Researcher: The target is acylphosphatase from Pygmaiobacter massiliensis, with this sequence: MRKIERRELILEGSVQGVGLRWFAKTTAERIGLTGWVENQENGTVTIEVQGPCGQIDLFCEILQAGRAFISVEQMQQRKLPLEKETQFIIR

The starting design is a 63-residue minibinder: MTEEEKMERIMEEYLKKIENAPEEERAEIFNQAMAEAEPFFKKGLLTKKARKYIRKMLKLVPQ

In silico complex, binder last:
């Protein structure tokens, strides 16, 4: 088993109003990650995501590849303390 | 065969399938590969090779 970690991701680009929060939720659920995704008033999207580090890396790669109207132009990451949680939600 | 070896073999076979497919079919092939990977993800399993194969497939899918 790979190490479990939690990360904050801050996404910039064409990320609000384009279906990104749903894309993140469905991707996280498929990959087995927990956390949340939230639009910010400054036009960015914040994600907290928790799980095995390799699966978080894959999650980030999928979001950065984007789809149709979603374009992640920048992604900042930092580690966070672990939390007890069982699902990935849109906040 | 170990669960790790099973995952790696499945992802490698999907990578070959996607490489030989027309671009318009690639998104569906990738979706099938991810669906096949779900049981491994639920166990917390993702080997470096399997991730490499998935990343290669992802780059081949038109956006």
């Amino acid at each position: 088993m790979r190490k479990i970690e939690r990360r904050e991701l801050i996404l910039e680009g064409s990320v609000q109003g384009v279906g990104l929060r749903w894309f993140a939720k469905t991707t996280a659920e498929r990959i087995g990650l927990t956390g949340w995704v939230e639009n910010q008033e400054n036009g960015t999207v914040t994600i907290e995501v928790q799980g095995p580090c390799g699966q978080i890396d894959l999650f980030c790669e999928i979001l950065q590849a984007g789809r149709a109207f979603i374009s992640v132009e920048q992604m900042q990451q930092r580690k966070l303390p672990l939390e007890k949680e069982t699902q990935f939600i849109i906040r | 065969m170990t669960e790790e070896e099973k995952m790696e073999r499945i992802m490698e076979e999907y990578l070959k399938k996607i490489e030989n497919a027309p671009e318009e079919e690639r998104a569906e092939i990738f979706n099938q590969a991810m669906a096949e990977a779900e049981p491994f993800f639920k166990k917390g399993l993702l080997t470096k090779k399997a991730r490499k194969y998935i990343r290669k497939m992802l780059k081949l899918v038109p956006q």

Where do they meet?

Modeller: All the structures and outcomes here are model predictions, untested by experiment. The site spans two helical stretches of the target, one bearing R30 and I31, the other Q55, D57, L58, E61, I62 and A65, with R67 and A68 in the loop beyond.

On the binder's second helix, N31 hydrogen-bonds to target R30, while M34, E38 and F41 lie against the surface from R30 to L58. Binder L46, in the following loop, rests on target Q55 and L58. The third helix adds hydrophobic contacts through I54 and L58, and salt bridges through R51 and R55. Each variant is compared with the working design, the best so far, which is initially the starting sequence.

Researcher: What does Q63H do, at the binder's C-terminus?

Modeller: Computed binding is essentially unchanged, so it is not kept. The glutamine only grazes target A65 and A68. Histidine settles against A65 and hydrogen-bonds to its backbone, but a contact made by a presumably mobile chain end may be worth little.

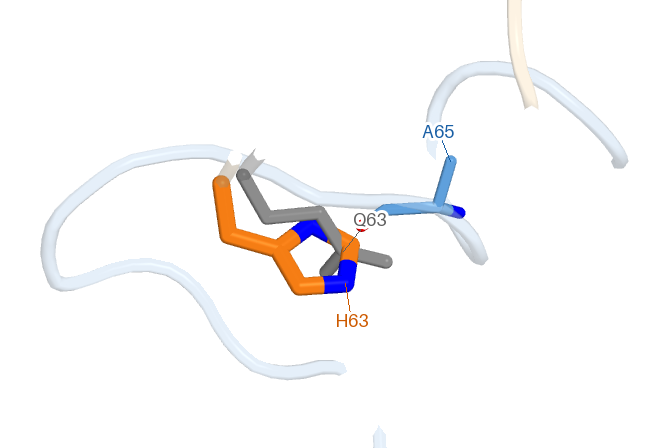
Q63H beside target A65, with the old side chain gray, the new one orange and target residues blue, as in all the close-ups. The close-ups each come from a single predicted structure, whose polar contacts are dashed; a bond that most other predictions lack is treated as absent in the text.

Researcher: And E38Y, in the second helix?

Modeller: That is a large predicted loss, and E38 stays. Tyrosine lies against target R30 as glutamate does, but binder M34 loses contact with target I31. The ring may be too bulky here, holding the helix away from the hydrophobic surface.

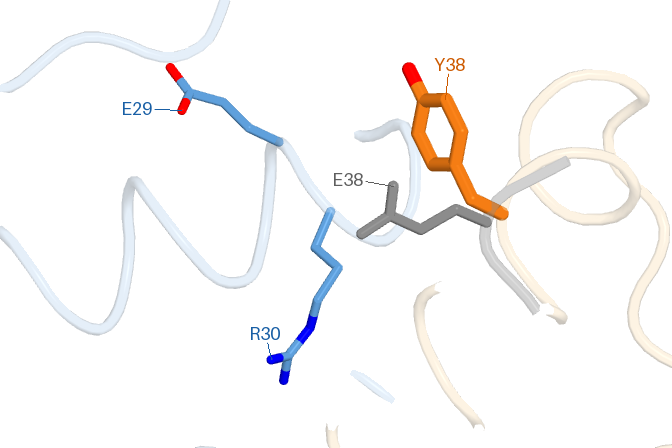
E38Y with target E29 and R30.

Researcher: How does I54V fare, in the third helix?

Modeller: Computed binding goes down, and isoleucine is retained. Both side chains touch target L58, but valine is a carbon shorter and probably fills the space less well. The neighbors adjust too: binder F41 loses its packing with target Q55, and binder K42 picks up target G32.

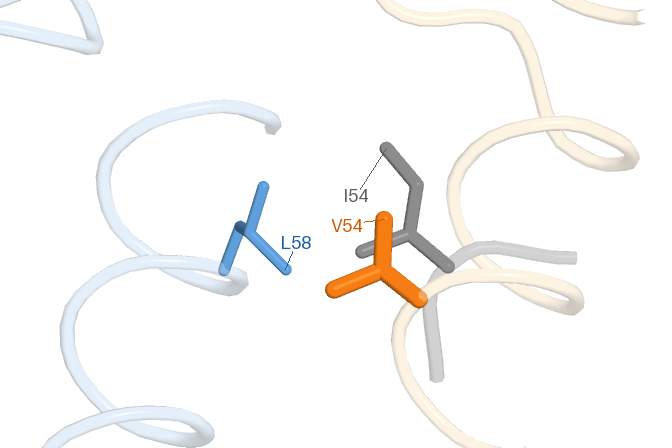
I54V next to target L58.

Researcher: What about R51V, a turn earlier on that helix?

Modeller: It is strongly disfavored by the calculation and is dropped. Arginine forms salt bridges with target D57 and E61, whereas valine makes no lasting contact. Binder F30 gains target I62, but M34 loses target R30 and L46 loses target L58. A short, uncharged side chain seems poorly matched to this acidic patch.

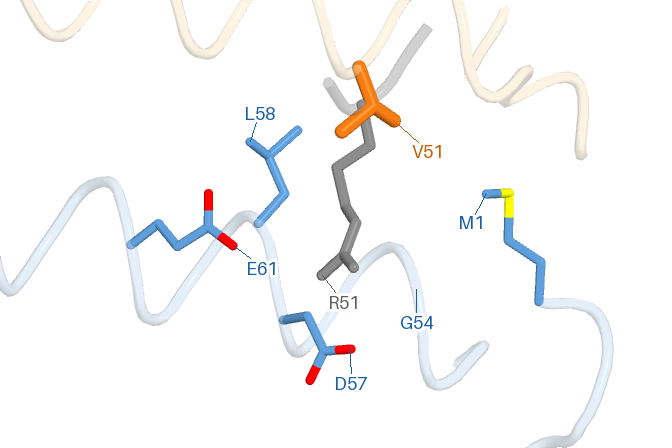
R51V with target G54, D57, L58 and E61.

Researcher: Suppose M34K and Q63I are made together.

Modeller: That variant is expected to be a much weaker binder and is set aside. It has no reliable placement on the target, so there are no new contacts to read. Methionine covers target R30 and I31, and lysine would put a positive charge beside an arginine and a hydrophobic side chain. That makes M34K my suspect, though the pair doesn't isolate it.

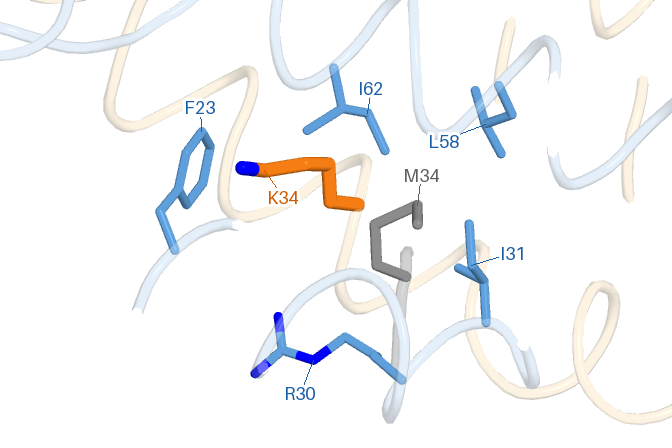
M34K among target residues including R30, I31 and I62.

Researcher: What happens with E38I?

Modeller: Computed binding falls sharply, so it is not adopted. Glutamate sits against target R30, while with isoleucine the binder's position becomes uncertain. As with tyrosine, crowding is plausible, here from a side chain that branches close to the backbone.

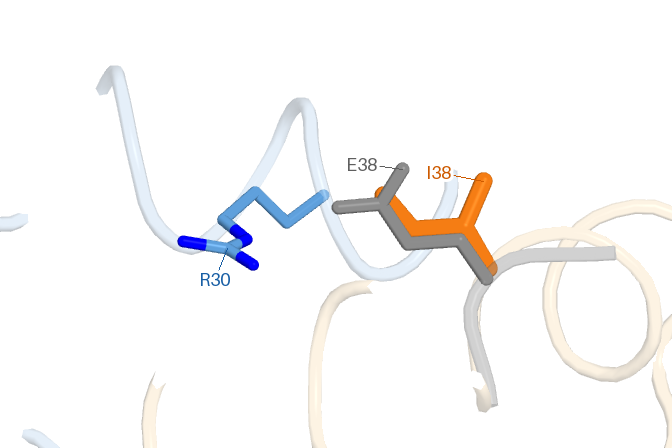
E38I beside target R30.

Researcher: And F41E, near the end of the second helix?

Modeller: The modelled interaction gets far weaker, and F41 remains. Its ring lies across target I31, Q55 and L58, and there is a backbone hydrogen bond to Q55. The glutamate variant cannot be placed with confidence. A carboxylate would be costly to bury on that largely nonpolar patch and could not replace the ring's broad surface.

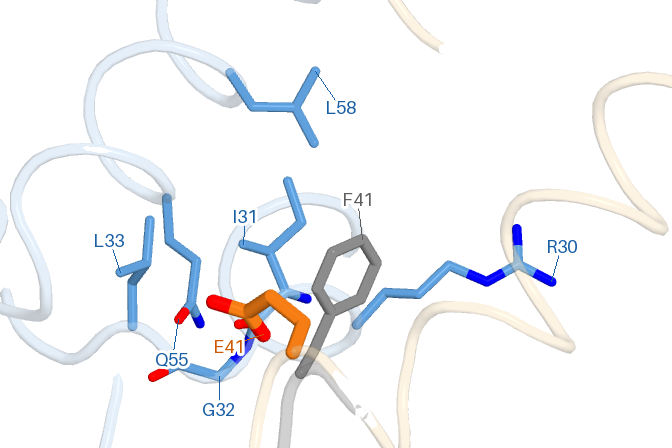
F41E laid onto the earlier design's pose, with target residues including I31, Q55 and L58.

Researcher: What comes of pairing T47S with L58I in the binder?

Modeller: A large predicted loss, so neither is carried forward. Loop position 47 has no stable target contact with either side chain. Binder L58 reaches target E61, I62 and A65, but isoleucine keeps only I62, and binder M34 loses target R30. Leucine's shape probably fits better, although an indirect effect of T47S cannot be excluded.

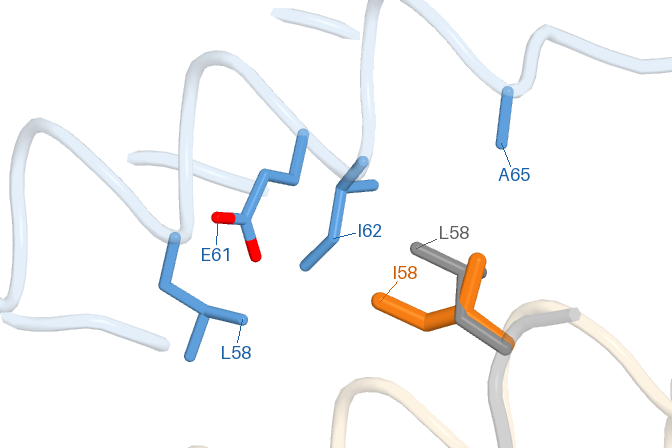
Binder L58I with target L58, E61, I62 and A65.

Researcher: What does E38S do?

Modeller: It is favored by the calculation and becomes the working design. Serine keeps the contact with target R30 and adds a hydrogen bond to its backbone. Binder F30 and M34 now reach target I62, and L45 makes a backbone hydrogen bond to target Q55. Some packing goes, namely M34 with target R30, F41 with target Q55 and R51 with target D57. Taken with tyrosine and isoleucine, this suggests that a small side chain lets the helix seat better.

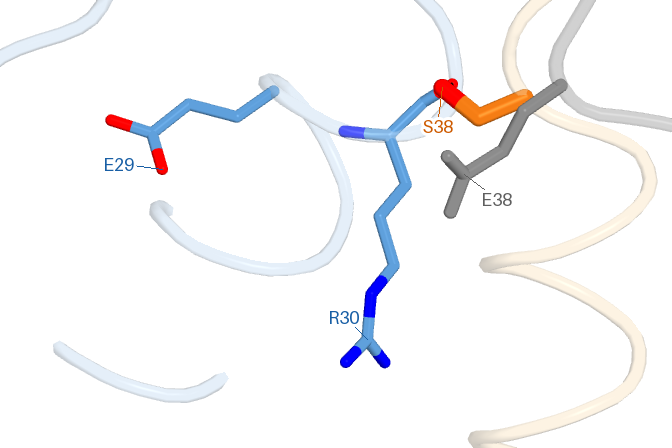
E38S with target E29 and R30.

Researcher: On that background, how do F30Q and R51Q fare together?

Modeller: Computed binding drops steeply, and both are discarded. Binder F30's contact with target I62 disappears with glutamine. At 51, the salt bridge to target E61 gives way to glancing contacts. Binder M34 also loses target I31, and L45 its hydrogen bond, though N31 gains one to target R30. A hydrophobic contact and a charge vanish at once, so either could be responsible.

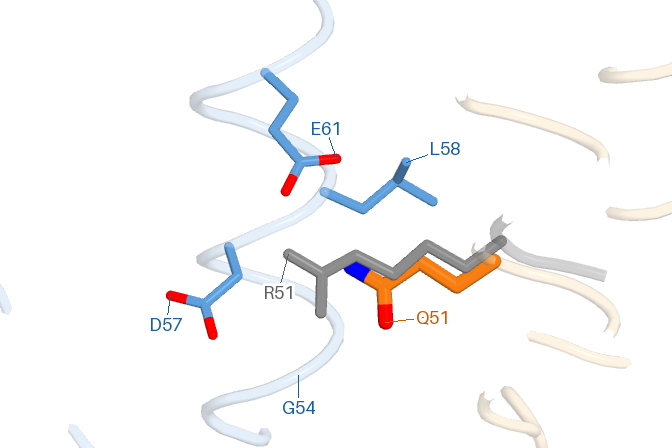
R51Q facing target G54, D57, L58 and E61.

Researcher: And N31D with M34L, both in the second helix?

Modeller: The modelled interaction gets stronger, and both join E38S in the working design. Binder N31, which after E38S hydrogen-bonds to target R67, becomes an aspartate that forms salt bridges with both R30 and R67. At 34, methionine touches target I31 and I62, while leucine covers R30 and I31. Binder A27 also meets target R67, and L46 meets target G54. An acid between arginines and a less flexible hydrophobic side chain both make chemical sense, but the credit belongs to the pair.

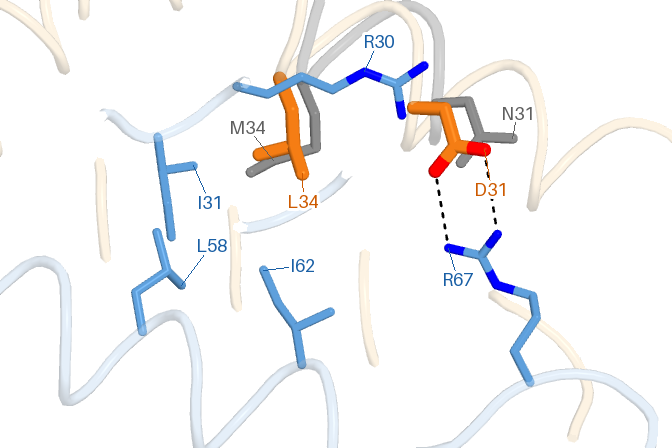
M34L and N31D with target R30, I31, L58, I62 and R67.

Researcher: What about F30Y plus L34R?

Modeller: The calculation disfavors that heavily, and the working design stands. Binder F30 rests on target I62 and L34 on target R30 and I31, but the variant finds no dependable binding position. Arginine at 34 could be repelled by target R30, as lysine might be, though tyrosine's added hydroxyl may also contribute.

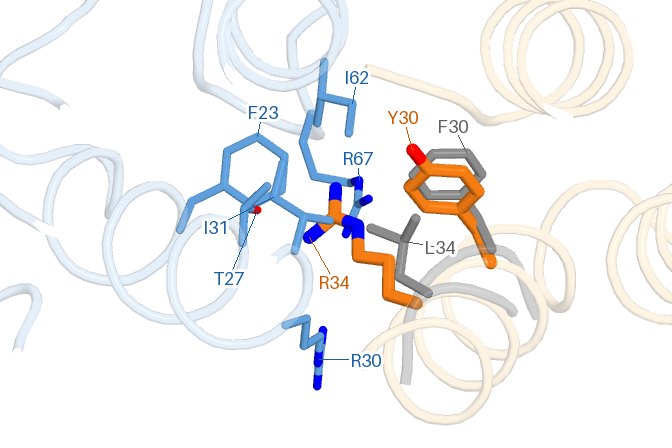
L34R and F30Y laid onto the earlier design's pose, near target R30, I31, I62 and R67.

Researcher: And L34E together with Q63F?

Modeller: This is expected to be a far weaker binder and is not kept. Glutamate makes a salt bridge with target R30 but gives up leucine's contact with I31. Meanwhile binder D31 loses its own bridge to R30, F30 leaves target I62, and A27 leaves target R67. The terminal phenylalanine gains contact with target A65, G66 and R67, without making up the difference. My inference is that 34 needs to be hydrophobic, although Q63F is not tested separately.

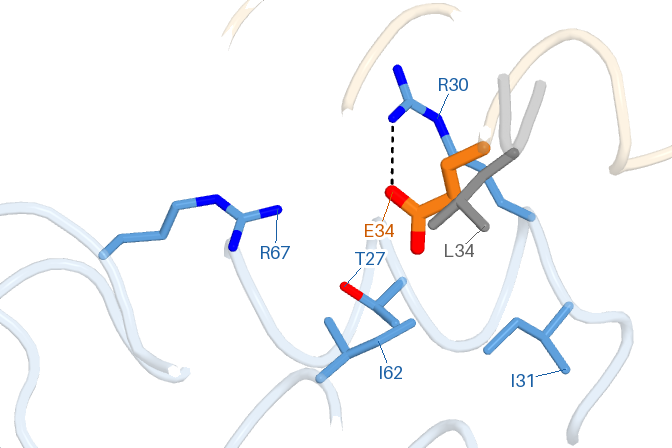
L34E with target R30, I31, I62 and R67.

Researcher: What is the result of S38G with R55Q in the binder?

Modeller: Computed binding holds about level, so the working design stays as it is. Glycine gives up serine's hydrogen bond and only brushes target R30. At binder position 55, the salt bridge to target E61 becomes a hydrogen bond with some packing. Binder L45 loses its bond to target Q55, and L46 its contact with target G54. Unless the mutations offset each other, smallness matters more than the hydroxyl at 38, and a neutral polar residue can serve at 55.

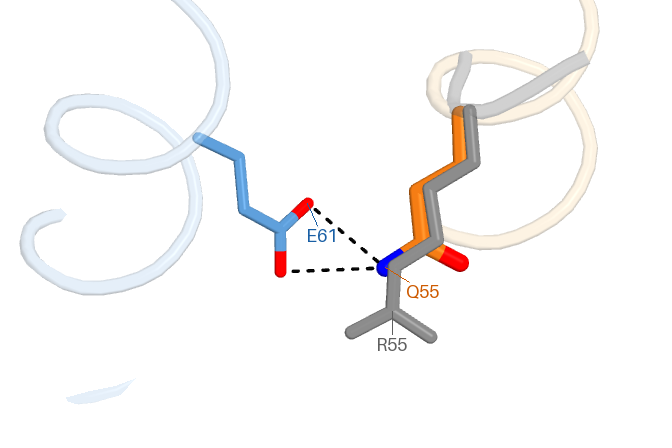
Binder R55Q beside target E61.

Researcher: How about F30K and D31E?

Modeller: Together they bring a large predicted loss and are rejected. Glutamate preserves the salt bridges to target R30 and R67, but lysine abandons target I62 and merely skims G66. Binder L34 shifts from target I31 to I62, and the contacts from A27 and L45 go, while Q63 gains a hydrogen bond to the backbone of target A65. Removing the ring is a likely cause, though the longer acid might also displace the helix.

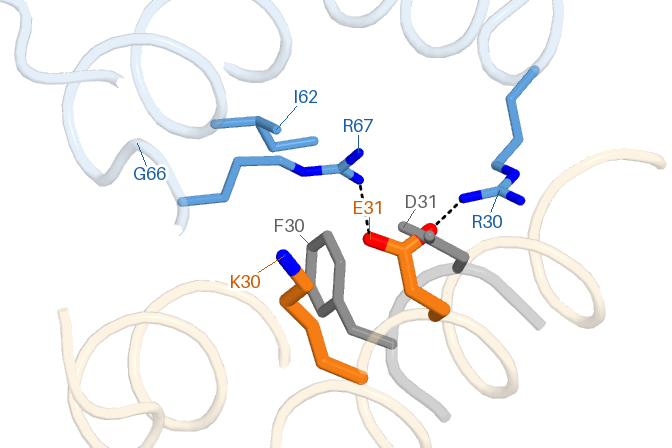
D31E and F30K with target R30, I62, G66 and R67.

Researcher: What does Q63K do?

Modeller: The modelled interaction is about as strong as before, and Q63 stays. Lysine swaps glutamine's faint contacts with target A65 and A68 for packing and a hydrogen bond with S71. As with histidine, a new bond from the terminus seems to add little.

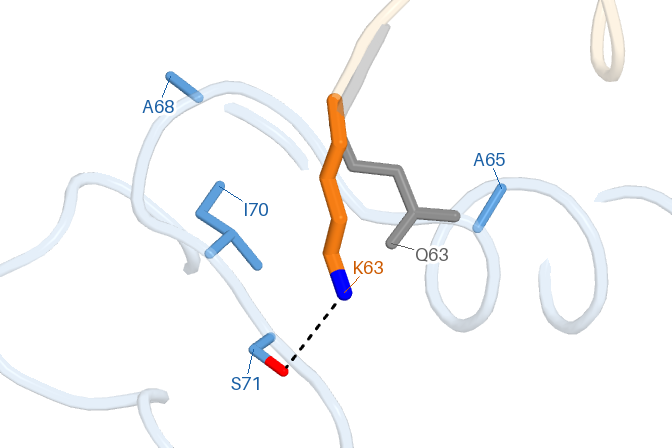
Q63K with target A65, A68, I70 and S71.

Researcher: And R51K?

Modeller: There is no clear predicted gain or loss, so arginine is retained. Its salt bridges to target D57 and E61 are gone, lysine makes no persistent contact, and binder L45 loses its hydrogen bond. The contacts don't explain this tolerance. Since valine is disfavored on the starting design, and glutamine when paired with F30Q, a positive charge near the acidic patch may matter more than a fixed salt bridge.

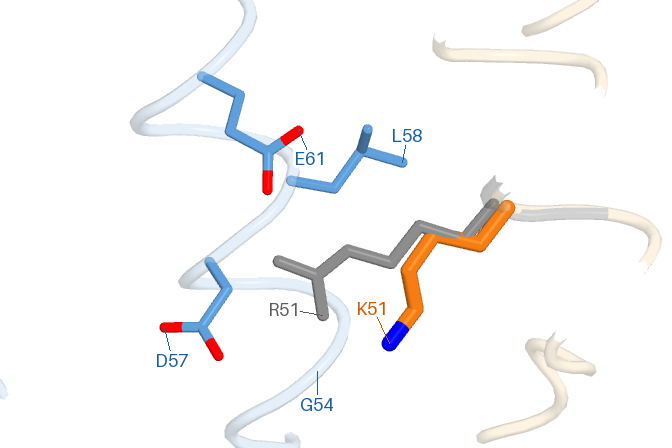
R51K facing target G54, D57, L58 and E61.

Researcher: What happens with Q63A?

Modeller: Computed binding hardly moves, and the mutation is not taken up. Alanine comes lightly against target A65, R67 and A68, much as glutamine does against A65 and A68. The glutamine side chain appears to be dispensable.

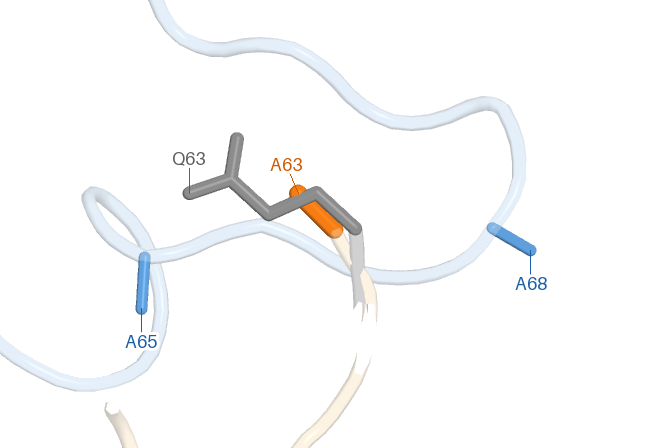
Q63A near target A65 and A68.

Researcher: And L34A?

Modeller: It is expected to be a much weaker binder, so leucine stays. Leucine covers target R30 and I31, and with only a methyl group there the binder has no well-defined placement. This mutation stands alone and adds no charge, which suggests that hydrophobic bulk at 34 is itself needed.

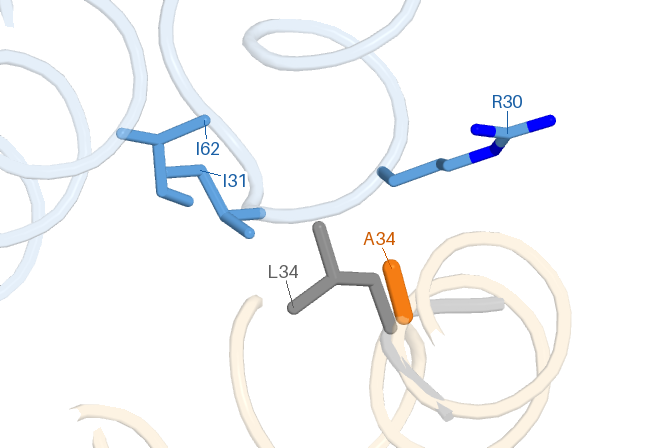
L34A laid onto the earlier design's pose, with target R30, I31 and I62.

Researcher: Which design comes out best overall?

Modeller: The one carrying N31D, M34L and E38S. It shows a large predicted gain over the start, and its interface is modelled with confidence.

Its sequence is: MTEEEKMERIMEEYLKKIENAPEEERAEIFDQALAEASPFFKKGLLTKKARKYIRKMLKLVPQ

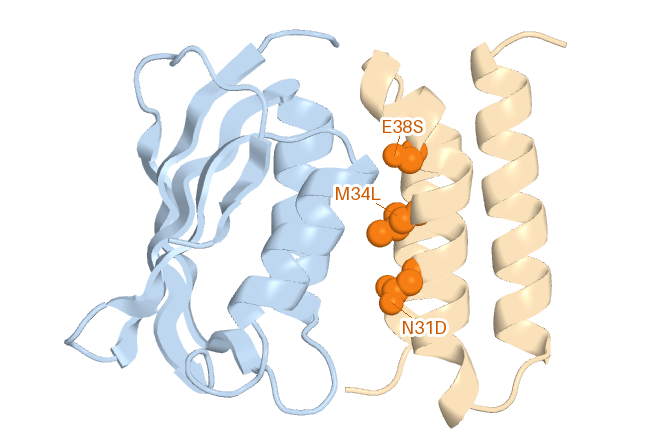
The whole final complex, with the target pale blue, the binder pale orange and the side chains that differ from the start as orange spheres.

Researcher: So what does this target want from a binder?

Modeller: The predictions favor substantial hydrophobic side chains over target I31, L58 and I62. Binder L34 and F41 have the clearest support, and isoleucine is preferred to valine at 54. Binder F30 and L58 also look worth keeping, though they are only changed in pairs, and L46 sits on the same surface but is never varied. Position 38 does best with a small residue such as serine, close to the backbone of target R30.

Around that center, the predictions favor complementary charges: aspartate at binder position 31, introduced alongside L34, between target R30 and R67, and arginine or lysine at 51, facing target D57 and E61. Position 55 appears to accept a neutral polar partner for E61, and histidine, lysine or alanine at 63 makes little difference.

The calculations argue against bulky or branched residues at 38, valine at 51, alanine at 34 and glutamate at 41. From the paired mutations, they also caution against charged or polar replacements at 30 and 34, even where a new salt bridge forms.